Q: Which surface of the target does the binder cover?

A: The target is dTTP/UTP pyrophosphatase from Oscillospiraceae, and the binder is a nanobody. It covers a patch rich in arginine and lysine, with a few acids and a greasy pocket among them. The poses and the outcomes here are all computed from predicted interfaces; nobody has measured binding.

Q: These are the starting sequences, each numbered sequentially along its chain.
Target: MELILASGSPRRRQLLELYIKDFTVCASDFDEKAVQADTPEQLVEALARGKCLAVAGDHPDCLVVGSDTVVEVDGQVLGKPQDAEDAKRMLRALSGRTHAVHTGVCVSGGGRTESFVDSCKVRFFPLDEEEIERYTATAEPYDKAGAYAIQGRAALWLDRLEGDYYTIMGLPISRTARLIASFLAEKGGKR
Starting nanobody: QVQLQESGGGLVQAGGSLRLSCAASGTTDGIERTGWYRQAPGKERELVASISGESDTFYADSVKGRFTISRDNAKNTVYLQMNSLKPEDTAVYYCAVLKVLNVLLGEEEEYWGQGTQVTVSS

The predicted pose of the binder on its target:
Amino acid sequence: MELILASGSPRRRQLLELYIKDFTVCASDFDEKAVQADTPEQLVEALARGKCLAVAGDHPDCLVVGSDTVVEVDGQVLGKPQDAEDAKRMLRALSGRTHAVHTGVCVSGGGRTESFVDSCKVRFFPLDEEEIERYTATAEPYDKAGAYAIQGRAALWLDRLEGDYYTIMGLPISRTARLIASFLAEKGGKR
Amino acid sequence: QVQLQESGGGLVQAGGSLRLSCAASGTTDGIERTGWYRQAPGKERELVASISGESDTFYADSVKGRFTISRDNAKNTVYLQMNSLKPEDTAVYYCAVLKVLNVLLGEEEEYWGQGTQVTVSS
Repeated sequence: MELILASGSPRRRQLLELYIKDFTVCASDFDEKAVQADTPEQLVEALARGKCLAVAGDHPDCLVVGSDTVVEVDGQVLGKPQDAEDAKRMLRALSGRTHAVHTGVCVSGGGRTESFVDSCKVRFFPLDEEEIERYTATAEPYDKAGAYAIQGRAALWLDRLEGDYYTIMGLPISRTARLIASFLAEKGGKR
Repeated sequence: QVQLQESGGGLVQAGGSLRLSCAASGTTDGIERTGWYRQAPGKERELVASISGESDTFYADSVKGRFTISRDNAKNTVYLQMNSLKPEDTAVYYCAVLKVLNVLLGEEEEYWGQGTQVTVSS
């Protein structure tokens, strides 16, 4: 059974490569804007399922993995910013506070679909306006939930985290690998 | 290594259109995003538009509604369609990609094109 990663993210690709190298990448045109949910956790799980199942529908004999990441503060989801002002609004909301990063994962294959959500708490030092201006003038915020990437300059903002660092990076690989292994075990596959 | 081949610049009258192309070659796996930047004489380089591998887009306020960024994955090419051009759009336009080399070590590298001149006459 061929493994497909339903994500165009090179970061998720490299994280999955920690576990298994023989897979292909196939991003879908799944309409994320159509998804509605009552909580950030339900939202990110629904988005991961949507991405996964859209690709699985075109590849019925494959094992498909989908994932999505949102940032949340005070129950409000901070998605990917639409413009520089939106990015600044998000960074101001995160400044000097603890927020949550939620990553949903979905695996589908062989008539089975399972998903989960993993969450990490992240606390930032206070950010001054000059730093926010400089950061939002780069291209980095605009494809990241919450307008930041922890591996880049935003690492300088990190005060403390509690949870799985790889959830912040976009794929909680230890739990994801265990879920994939359970699907492969049903097919008699060995990892 | 990523090599970038830019094309499509030139001279155009105000109100006209140009389409810039940025073709990437070499080891192009791992490109996270492609951006178009511009630098007018005496000014700092500014981000004009960007597109990610998941097709998330950004546009500077000065070009929003007039410029469109798009990607052809089969050709490893990113386009900037520039409509309703104004004299203030006159600049050297640069394509740049960000490649993720090693996500675990935080290793990333930017590759830049040589730039292409866009001149908008009144």
Trial 1 is D29S/S52R. In CDR1, Asp29 only brushes target Arg13; in CDR2, Ser52 packs against target Asp143. Does the pair strengthen or weaken the complex with the target?

A: Weakens it, by a large predicted margin, so the starting design remains the current lead. The model finds no pose it trusts, which leaves no new contacts to read. Arg52 could in principle attract Asp143, so its bulk is the likelier problem, though Asp29 changes too.

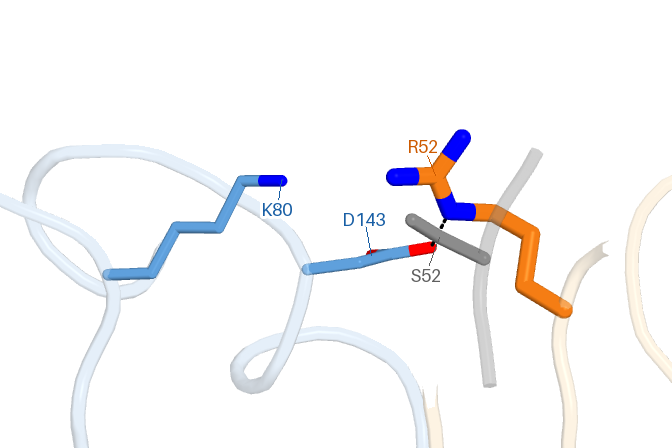
Close-up of S52R, with the old side chain gray, the new one orange, and target residues Lys80 and Asp143 blue. Throughout, dashed lines are the polar contacts of just the one model drawn; the description keeps to bonds found in a majority of the models.

Q: Trial 2 is D29E/V103K. Val103, in CDR3, packs on target Arg11, Gln14, Leu15 and Met169, and its backbone hydrogen-bonds to Gln14. Is this pair harmful or helpful?

A: Harmful, apparently: the prediction is far worse, and the current lead stays. Again there is no dependable pose. D29E keeps its negative charge, while V103K puts a charged side chain where Val103 meets greasy Leu15 and Met169, a plausible cost.

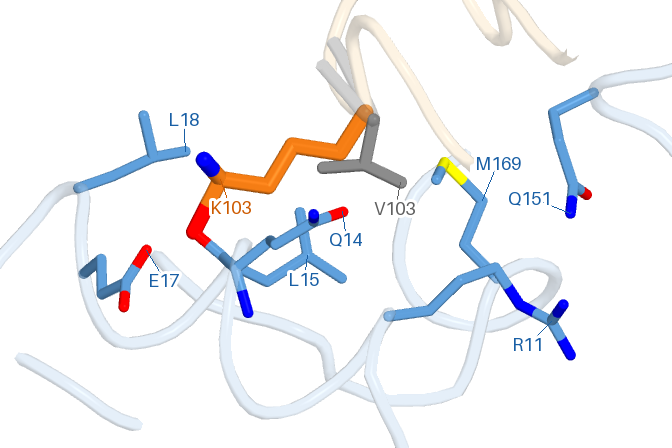
Close-up of V103K, with Leu15, Met169 and neighboring target residues drawn.

Q: Trial 3 is G53R/V103L. Gly53, in CDR2, just grazes target Gly8, and Val103 is as before. Would ordering this give me a better binder than the current lead?

A: No, a worse binder is predicted, so neither swap is kept. Arg53 reaches target Pro10, and Leu103 still packs on Arg11, Gln14 and Met169 but loses Leu15 and the backbone bond. Elsewhere Glu32 drops its packing on Pro10 and Arg11, and Glu54 its hydrogen bond to Ser7. Perhaps the larger leucine fits this spot less well than valine.

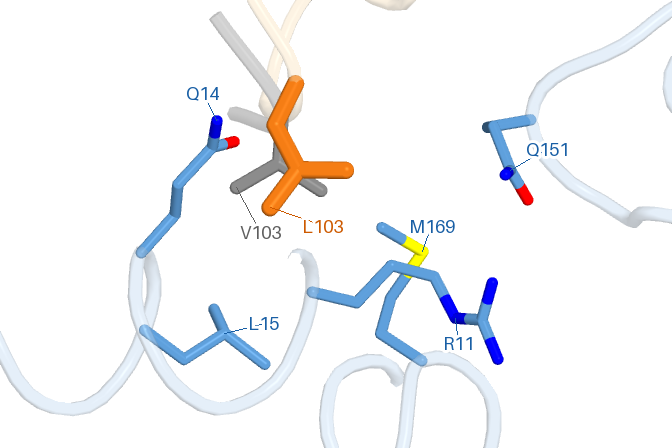
Close-up of V103L, with target residues Arg11, Gln14, Leu15, Gln151 and Met169 drawn.

Q: Trial 4 is D56Y/F58R, both in CDR2. Asp56 forms a salt bridge with target Lys80 and packs on it and Asp143; Phe58 packs on target Asp83 and Tyr142. Does this strengthen or weaken the complex?

A: Weakens it, the model expects, and the current lead is unchanged. Tyr56 still packs on Lys80 and Asp143, and its side chain hydrogen-bonds to the backbone of Pro81 and Tyr142. Arg58 keeps only Tyr142. Binder Arg33 also loses its packing on target Ala139 and Glu140. The lost charge pair with Lys80 is one likely cost.

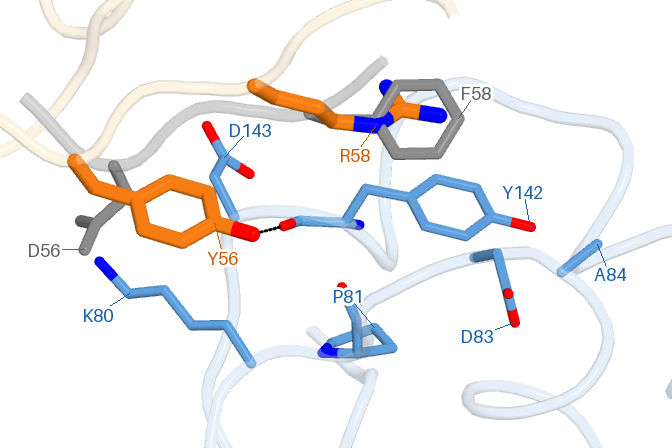
Close-up of D56Y/F58R, with Lys80, Asp83, Tyr142 and nearby target residues drawn.

Q: Trial 5 is I31S/F58W. Ile31, in CDR1, barely meets target Pro10; Phe58 packs on Asp83 and Tyr142. Harmful or helpful?

A: Harmful, apparently, with a much poorer prediction, so the lead holds. No reliable pose emerges. Tryptophan keeps the aromatic character of position 58 but is larger than phenylalanine, and that size may be the trouble; I31S can't be ruled out.

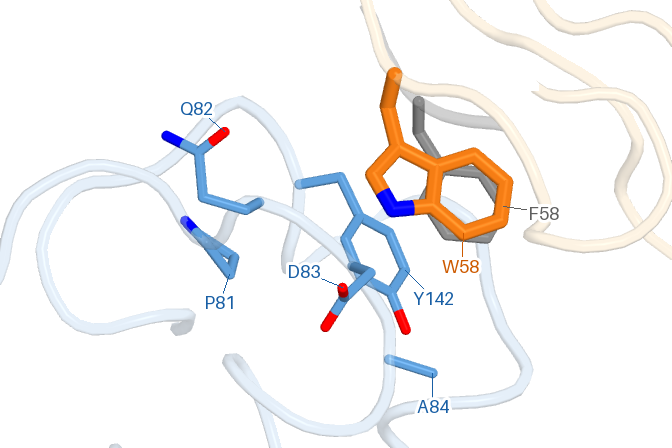
Close-up of F58W, with target residues Pro81, Gln82, Asp83, Ala84 and Tyr142 drawn.

Q: Trial 6 is R33F/G53K. Arg33, in CDR1, packs on target Ala139 and Glu140 but lies near Lys144, a like charge. Gly53 only grazes Gly8. Would ordering this give me a better binder than I have now?

A: No, a far worse binder is predicted, and both swaps are dropped. The model offers no confident placement. R33F removes the like charge near Lys144, so the contacts don't explain the result, and nothing here separates the two swaps.

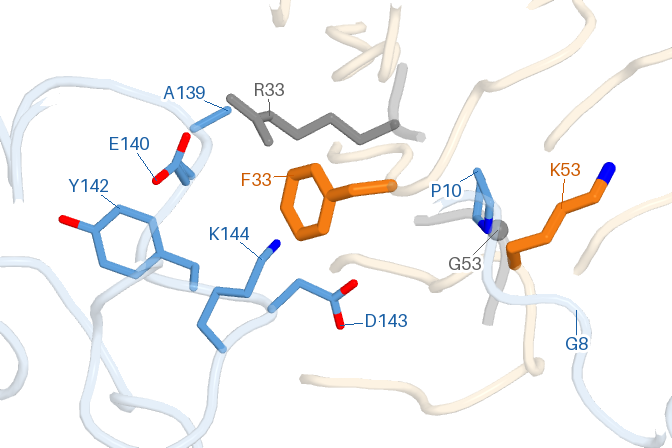
Close-up of R33F/G53K, with Gly8, Ala139, Glu140, Lys144 and neighboring target residues drawn.

Q: Trial 7 is R33Y/N102G. Arg33 has the contacts just described; Asn102, in CDR3, brushes target Gln14. Does this strengthen or weaken the complex?

A: Strengthens it, according to the prediction, and both swaps are carried into the current lead. Tyr33 still packs on Ala139 and Glu140. Gly102 touches Gln14 and Gln151 lightly, and binder Leu105 now packs on Gln151, although Val103 gives up Arg11, Met169 and its backbone bond to Gln14. Removing a positive charge from beside Lys144 probably helps, but the gain belongs to the pair.

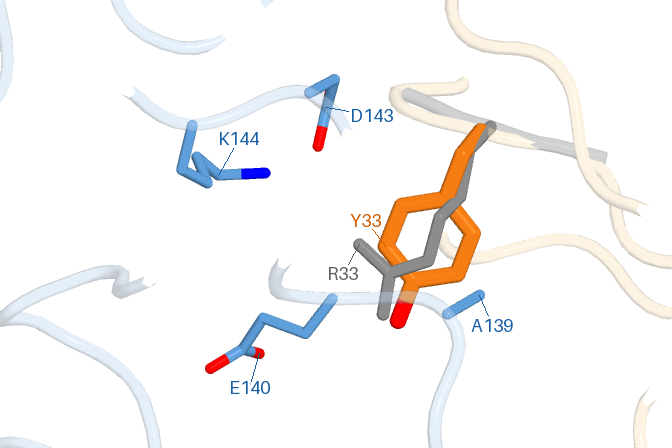
Close-up of R33Y, with target residues Ala139, Glu140, Asp143 and Lys144 drawn.

Q: Trial 8 is E32D/L98N/G102S. Glu32, in CDR1, packs on target Pro10 and Arg11 and forms salt bridges with Arg11 and Lys144, despite nearby Asp143. In CDR3, Leu98 skims Arg11, and Gly102 touches Gln14 and Gln151 lightly. Harmful or helpful?

A: Harmful, apparently, as the complex is predicted to be worse; the lead stays. Asp32 keeps both salt bridges but no longer packs on Arg11. Asn98 still skims Arg11, and Ser102 touches only Gln14. Val103 regains its lost contacts, while Leu105 leaves Gln151. Aspartate's shorter side chain may cover less of Arg11.

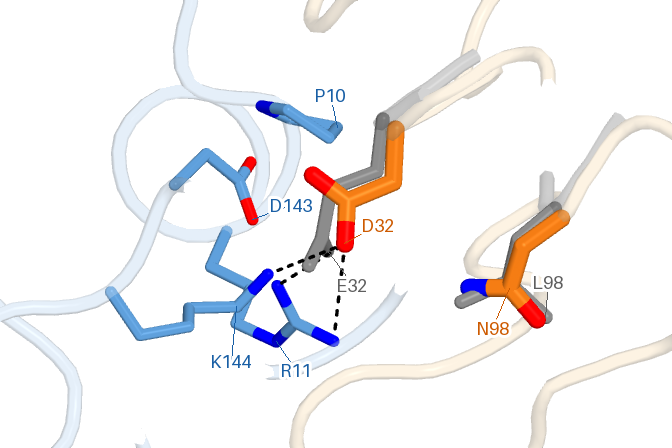
Close-up of E32D/L98N, with target residues Pro10, Arg11, Asp143 and Lys144 drawn.

Q: Trial 9 is G30A/S52L. Gly30, in CDR1, lightly meets target Pro10 and Arg13; Ser52 packs on Asp143. Would ordering this give me a better binder?

A: No, a much worse binder is predicted, so the lead is untouched. The pose can't be trusted, so there are no contacts to compare. Leu52, like Arg52 earlier, is much bulkier than serine, which may be what this spot resists.

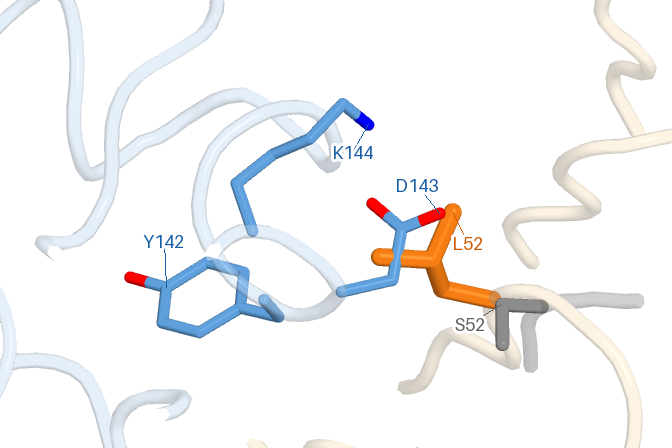
Close-up of S52L laid onto the earlier design's pose, with target residues Tyr142, Asp143 and Lys144 drawn.

Q: Trial 10 is G30N/E54D/G102N. The side chain of Glu54, in CDR2, hydrogen-bonds to target Ser7 and to the backbone of Gly8 and Ser9, and forms salt bridges with Arg12 and Lys80. Gly30 and Gly102 make only light contacts. Does this strengthen or weaken the complex?

A: Weakens it, in the model's estimate, and nothing is carried forward. Asn30 gains packing on Pro10 and a hydrogen bond to Gln14. Asp54 keeps Ser7, the Gly8 backbone and Arg12, but loses Lys80 and the Ser9 backbone. Asn102 brushes Gln14 alone. Aspartate is probably too short to serve both basic residues.

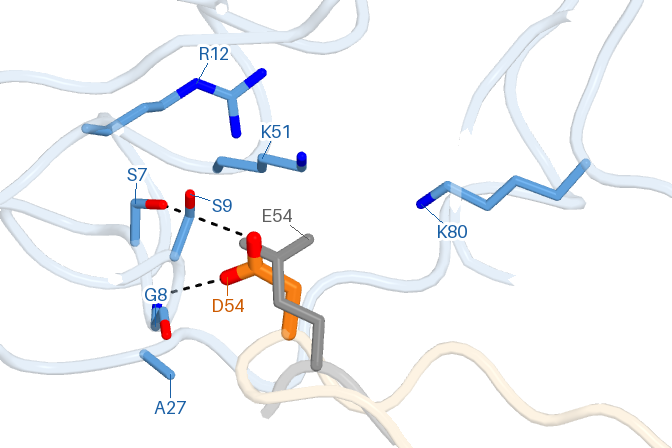
Close-up of E54D, with Ser7, Gly8, Arg12, Lys80 and nearby target residues drawn.

Q: Trial 11 is G53Q/F58Y. Gly53 grazes Gly8, and Phe58 packs on Asp83 and Tyr142. Harmful or helpful?

A: Helpful, apparently: the prediction improves, and both swaps join the current lead. Gln53 still only grazes Gly8. Tyr58 keeps Asp83 and Tyr142 and adds Ala84, while Leu105 picks up target Tyr165. Tyrosine keeps the aromatic ring and adds a polar group that may suit the surroundings of Asp83, though the two swaps aren't separated.

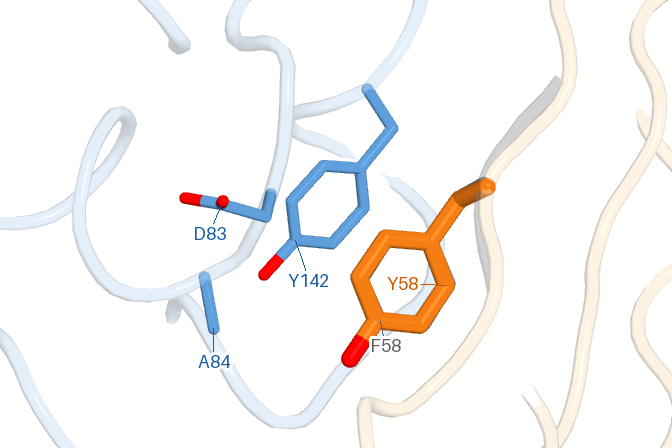
Close-up of F58Y, with target residues Asp83, Ala84 and Tyr142 drawn.

Q: Trial 12 is E32K/G106F. Glu32 has its salt bridges to Arg11 and Lys144; Gly106, in CDR3, shares a backbone-to-backbone hydrogen bond with target Gln151. Would ordering this give me a better binder than the current lead?

A: No, a far worse binder is predicted, and the lead remains. There is no pose worth reading. Lys32 would set a positive charge against Arg11 and Lys144, a likely source of repulsion, though G106F may contribute.

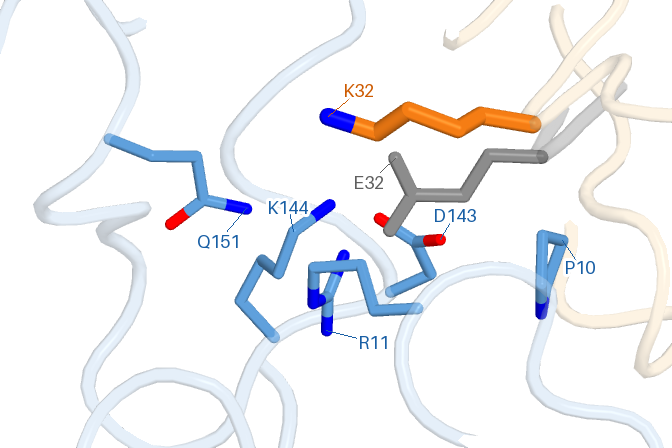
Close-up of E32K, with target residues Pro10, Arg11, Asp143, Lys144 and Gln151 drawn.

Q: Trial 13 is Y33R/Y58V. Tyr33 packs on Ala139 and Glu140 and hydrogen-bonds to Glu140; Tyr58 packs on Asp83, Ala84 and Tyr142. Does this strengthen or weaken the complex?

A: Weakens it, by a wide predicted margin, so both tyrosines stay. Arg33 turns to Asp143 with a salt bridge, and its side chain hydrogen-bonds to the backbone of Tyr142, yet it leaves Ala139 and Glu140. Val58 packs on Gln82 and Asp83 only. The smaller, non-aromatic valine probably gives up useful surface at Ala84 and Tyr142.

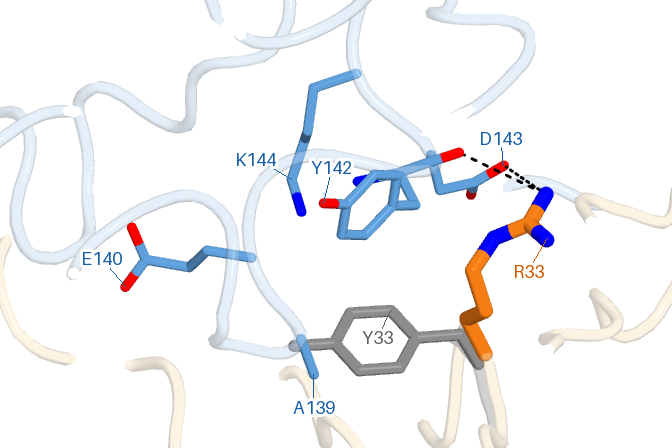
Close-up of Y33R, with target residues Ala139, Glu140, Tyr142, Asp143 and Lys144 drawn.

Q: Trial 14 is Y58W/V103L. Tyr58 is as before, and Val103 now packs on Gln14, Leu15 and Leu18. Harmful or helpful?

A: Harmful, apparently, and heavily so in the prediction; the lead holds. Trp58 packs on Asp83 and Tyr142, and its side chain hydrogen-bonds to the Gln82 backbone, but it loses Ala84. Leu103 keeps all three partners, and Glu32 loses its packing on Arg11. These modest changes don't account for so large a drop.

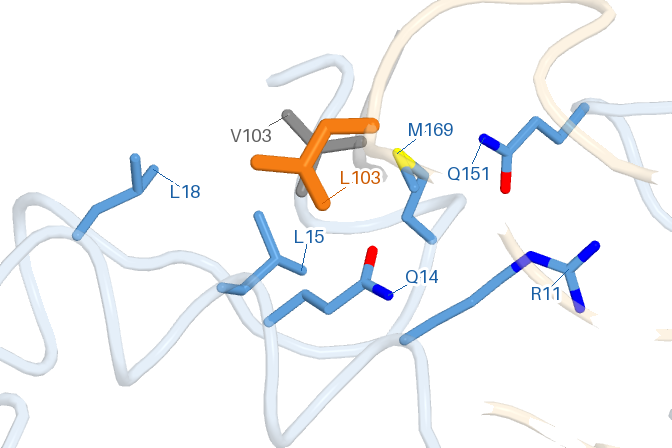
Close-up of V103L, with Gln14, Leu15, Leu18 and neighboring target residues drawn.

Q: Trial 15 is S52H/L98W/G102Q. Ser52 packs on Asp143, Leu98 skims Arg11 and Glu140, and the backbone of Gly102 hydrogen-bonds to Gln151. Would ordering this give me a better binder?

A: No, a far worse binder is predicted, and all three swaps are set aside. The model can't place the complex with confidence. Each swap brings in a larger side chain, so crowding is a reasonable suspicion, but no single one can be blamed.

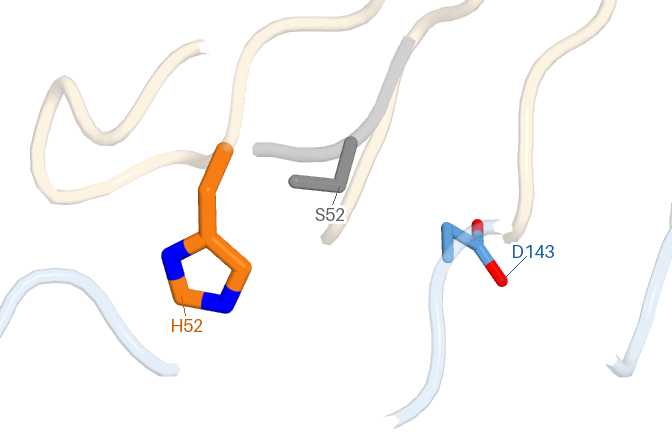
Close-up of S52H, with target residue Asp143 drawn.

Q: Trial 16 is G102N/L104F/E108Q, all in CDR3. The backbones of Gly102 and Leu104 hydrogen-bond to Gln151. Glu108 forms a salt bridge with Arg11 but sits near Glu140, a like charge. Does this strengthen or weaken the complex?

A: Strengthens it, the prediction says, and all three swaps enter the current lead, returning position 102 to its starting asparagine. Asn102 brushes Gln14. Phe104 packs on Gln14, Leu15, Leu18 and Tyr166, and Gln108 hydrogen-bonds to Arg11. Val103 regains Arg11 and backbone bonds to Gln14 and Gln151, while Leu105 loses Gln151 and Tyr165. Phenylalanine's broad greasy surface likely suits the pocket, but the credit is shared.

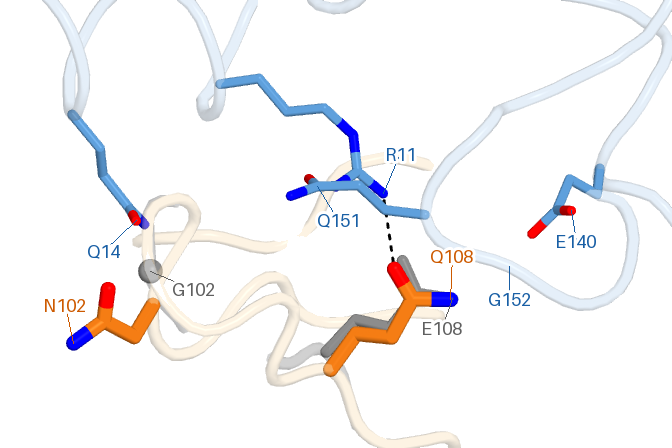
Close-up of E108Q/G102N, with target residues Arg11, Gln14, Glu140, Gln151 and Gly152 drawn.

Q: Trial 17 is Y33L/V103G. Tyr33 packs on Ala139 and Glu140; Val103 packs on Arg11, Gln14, Leu15 and Met169, with backbone bonds to Gln14 and Gln151. Harmful or helpful?

A: Harmful, apparently, with a far worse prediction, so the lead stays. Leu33 packs on Ala139 and Asp143 but not Glu140. Gly103 keeps only the backbone bond to Gln14. Glycine has no side chain to fill the space valine occupies, a likely part of the loss.

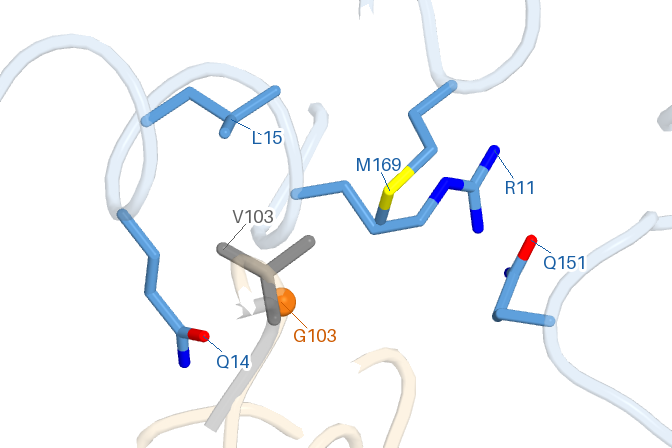
Close-up of V103G, with target residues Arg11, Gln14, Leu15, Gln151 and Met169 drawn.

Q: Trial 18 is Y33R/L98Y/Q108H. Tyr33 packs on Ala139 and Glu140, Leu98 skims Arg11 and Glu140, and Gln108 hydrogen-bonds to Arg11. Would ordering this give me a better binder than I have now?

A: No, a far worse binder is predicted, and none of it is kept. Arg33 packs on Ala139 and Glu140 but again sits near Lys144. Tyr98 skims Glu140 only, and His108 holds no steady contact. Binder Tyr37 also loses its side-chain hydrogen bond to the Ala139 backbone. The like charges at Arg33 and Lys144 may be part of the cost.

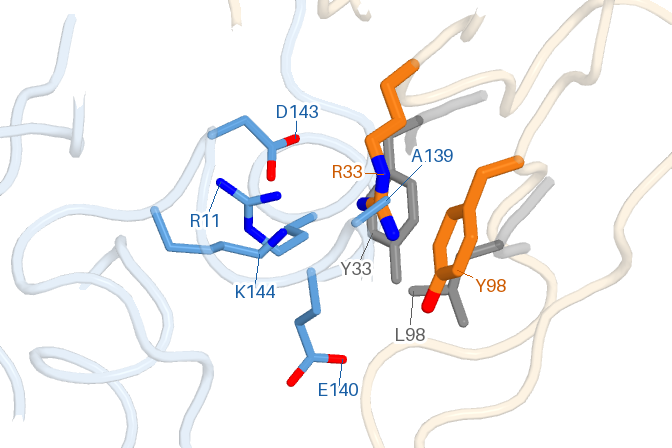
Close-up of Y33R/L98Y, with target residues Arg11, Ala139, Glu140, Asp143 and Lys144 drawn.

Q: Which design finishes as the best overall?

A: The lead from trial 16, predicted to be far better than the starting design. It differs from the start by R33Y, G53Q, F58Y, L104F and E108Q.
Final nanobody: QVQLQESGGGLVQAGGSLRLSCAASGTTDGIEYTGWYRQAPGKERELVASISQESDTYYADSVKGRFTISRDNAKNTVYLQMNSLKPEDTAVYYCAVLKVLNVFLGEQEEYWGQGTQVTVSS

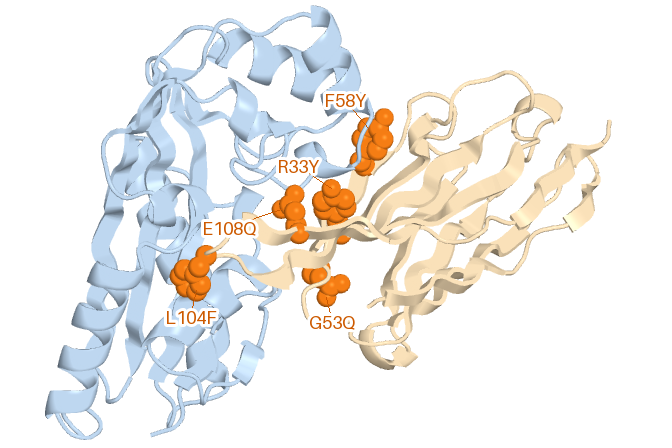
The whole final complex, with the target pale blue, the binder pale orange, and side chains that differ from the start shown as orange spheres.

Q: So what does this target want from a binder?

A: The predictions favor acids facing its basic residues. Glu32 pairs with Arg11 and Lys144, Glu54 with Arg12 and Lys80, and Asp56 with Lys80. Shortening either glutamate, reversing the charge at 32 or replacing Asp56 appears only in losing trials, always beside other swaps.

They also favor tyrosine at 33, against Ala139 and Glu140, and at 58, against Asp83, Ala84 and Tyr142. Phenylalanine, leucine and a return to arginine all lose at 33; arginine, tryptophan and valine lose at 58. In the pocket, valine suits position 103, where lysine, leucine and glycine all fail, and Phe104 covers Leu15, Leu18 and Tyr166. Gln108 can hold Arg11 without a negative charge near Glu140.

What to avoid is bulk at Ser52, beside Asp143, where arginine, leucine and histidine all sit in far worse designs, and added positive charge near Lys144. Position 102 is unsettled, since asparagine appears in both a losing and a winning trial. Because every trial combines swaps, these remain predicted preferences, best checked one change at a time.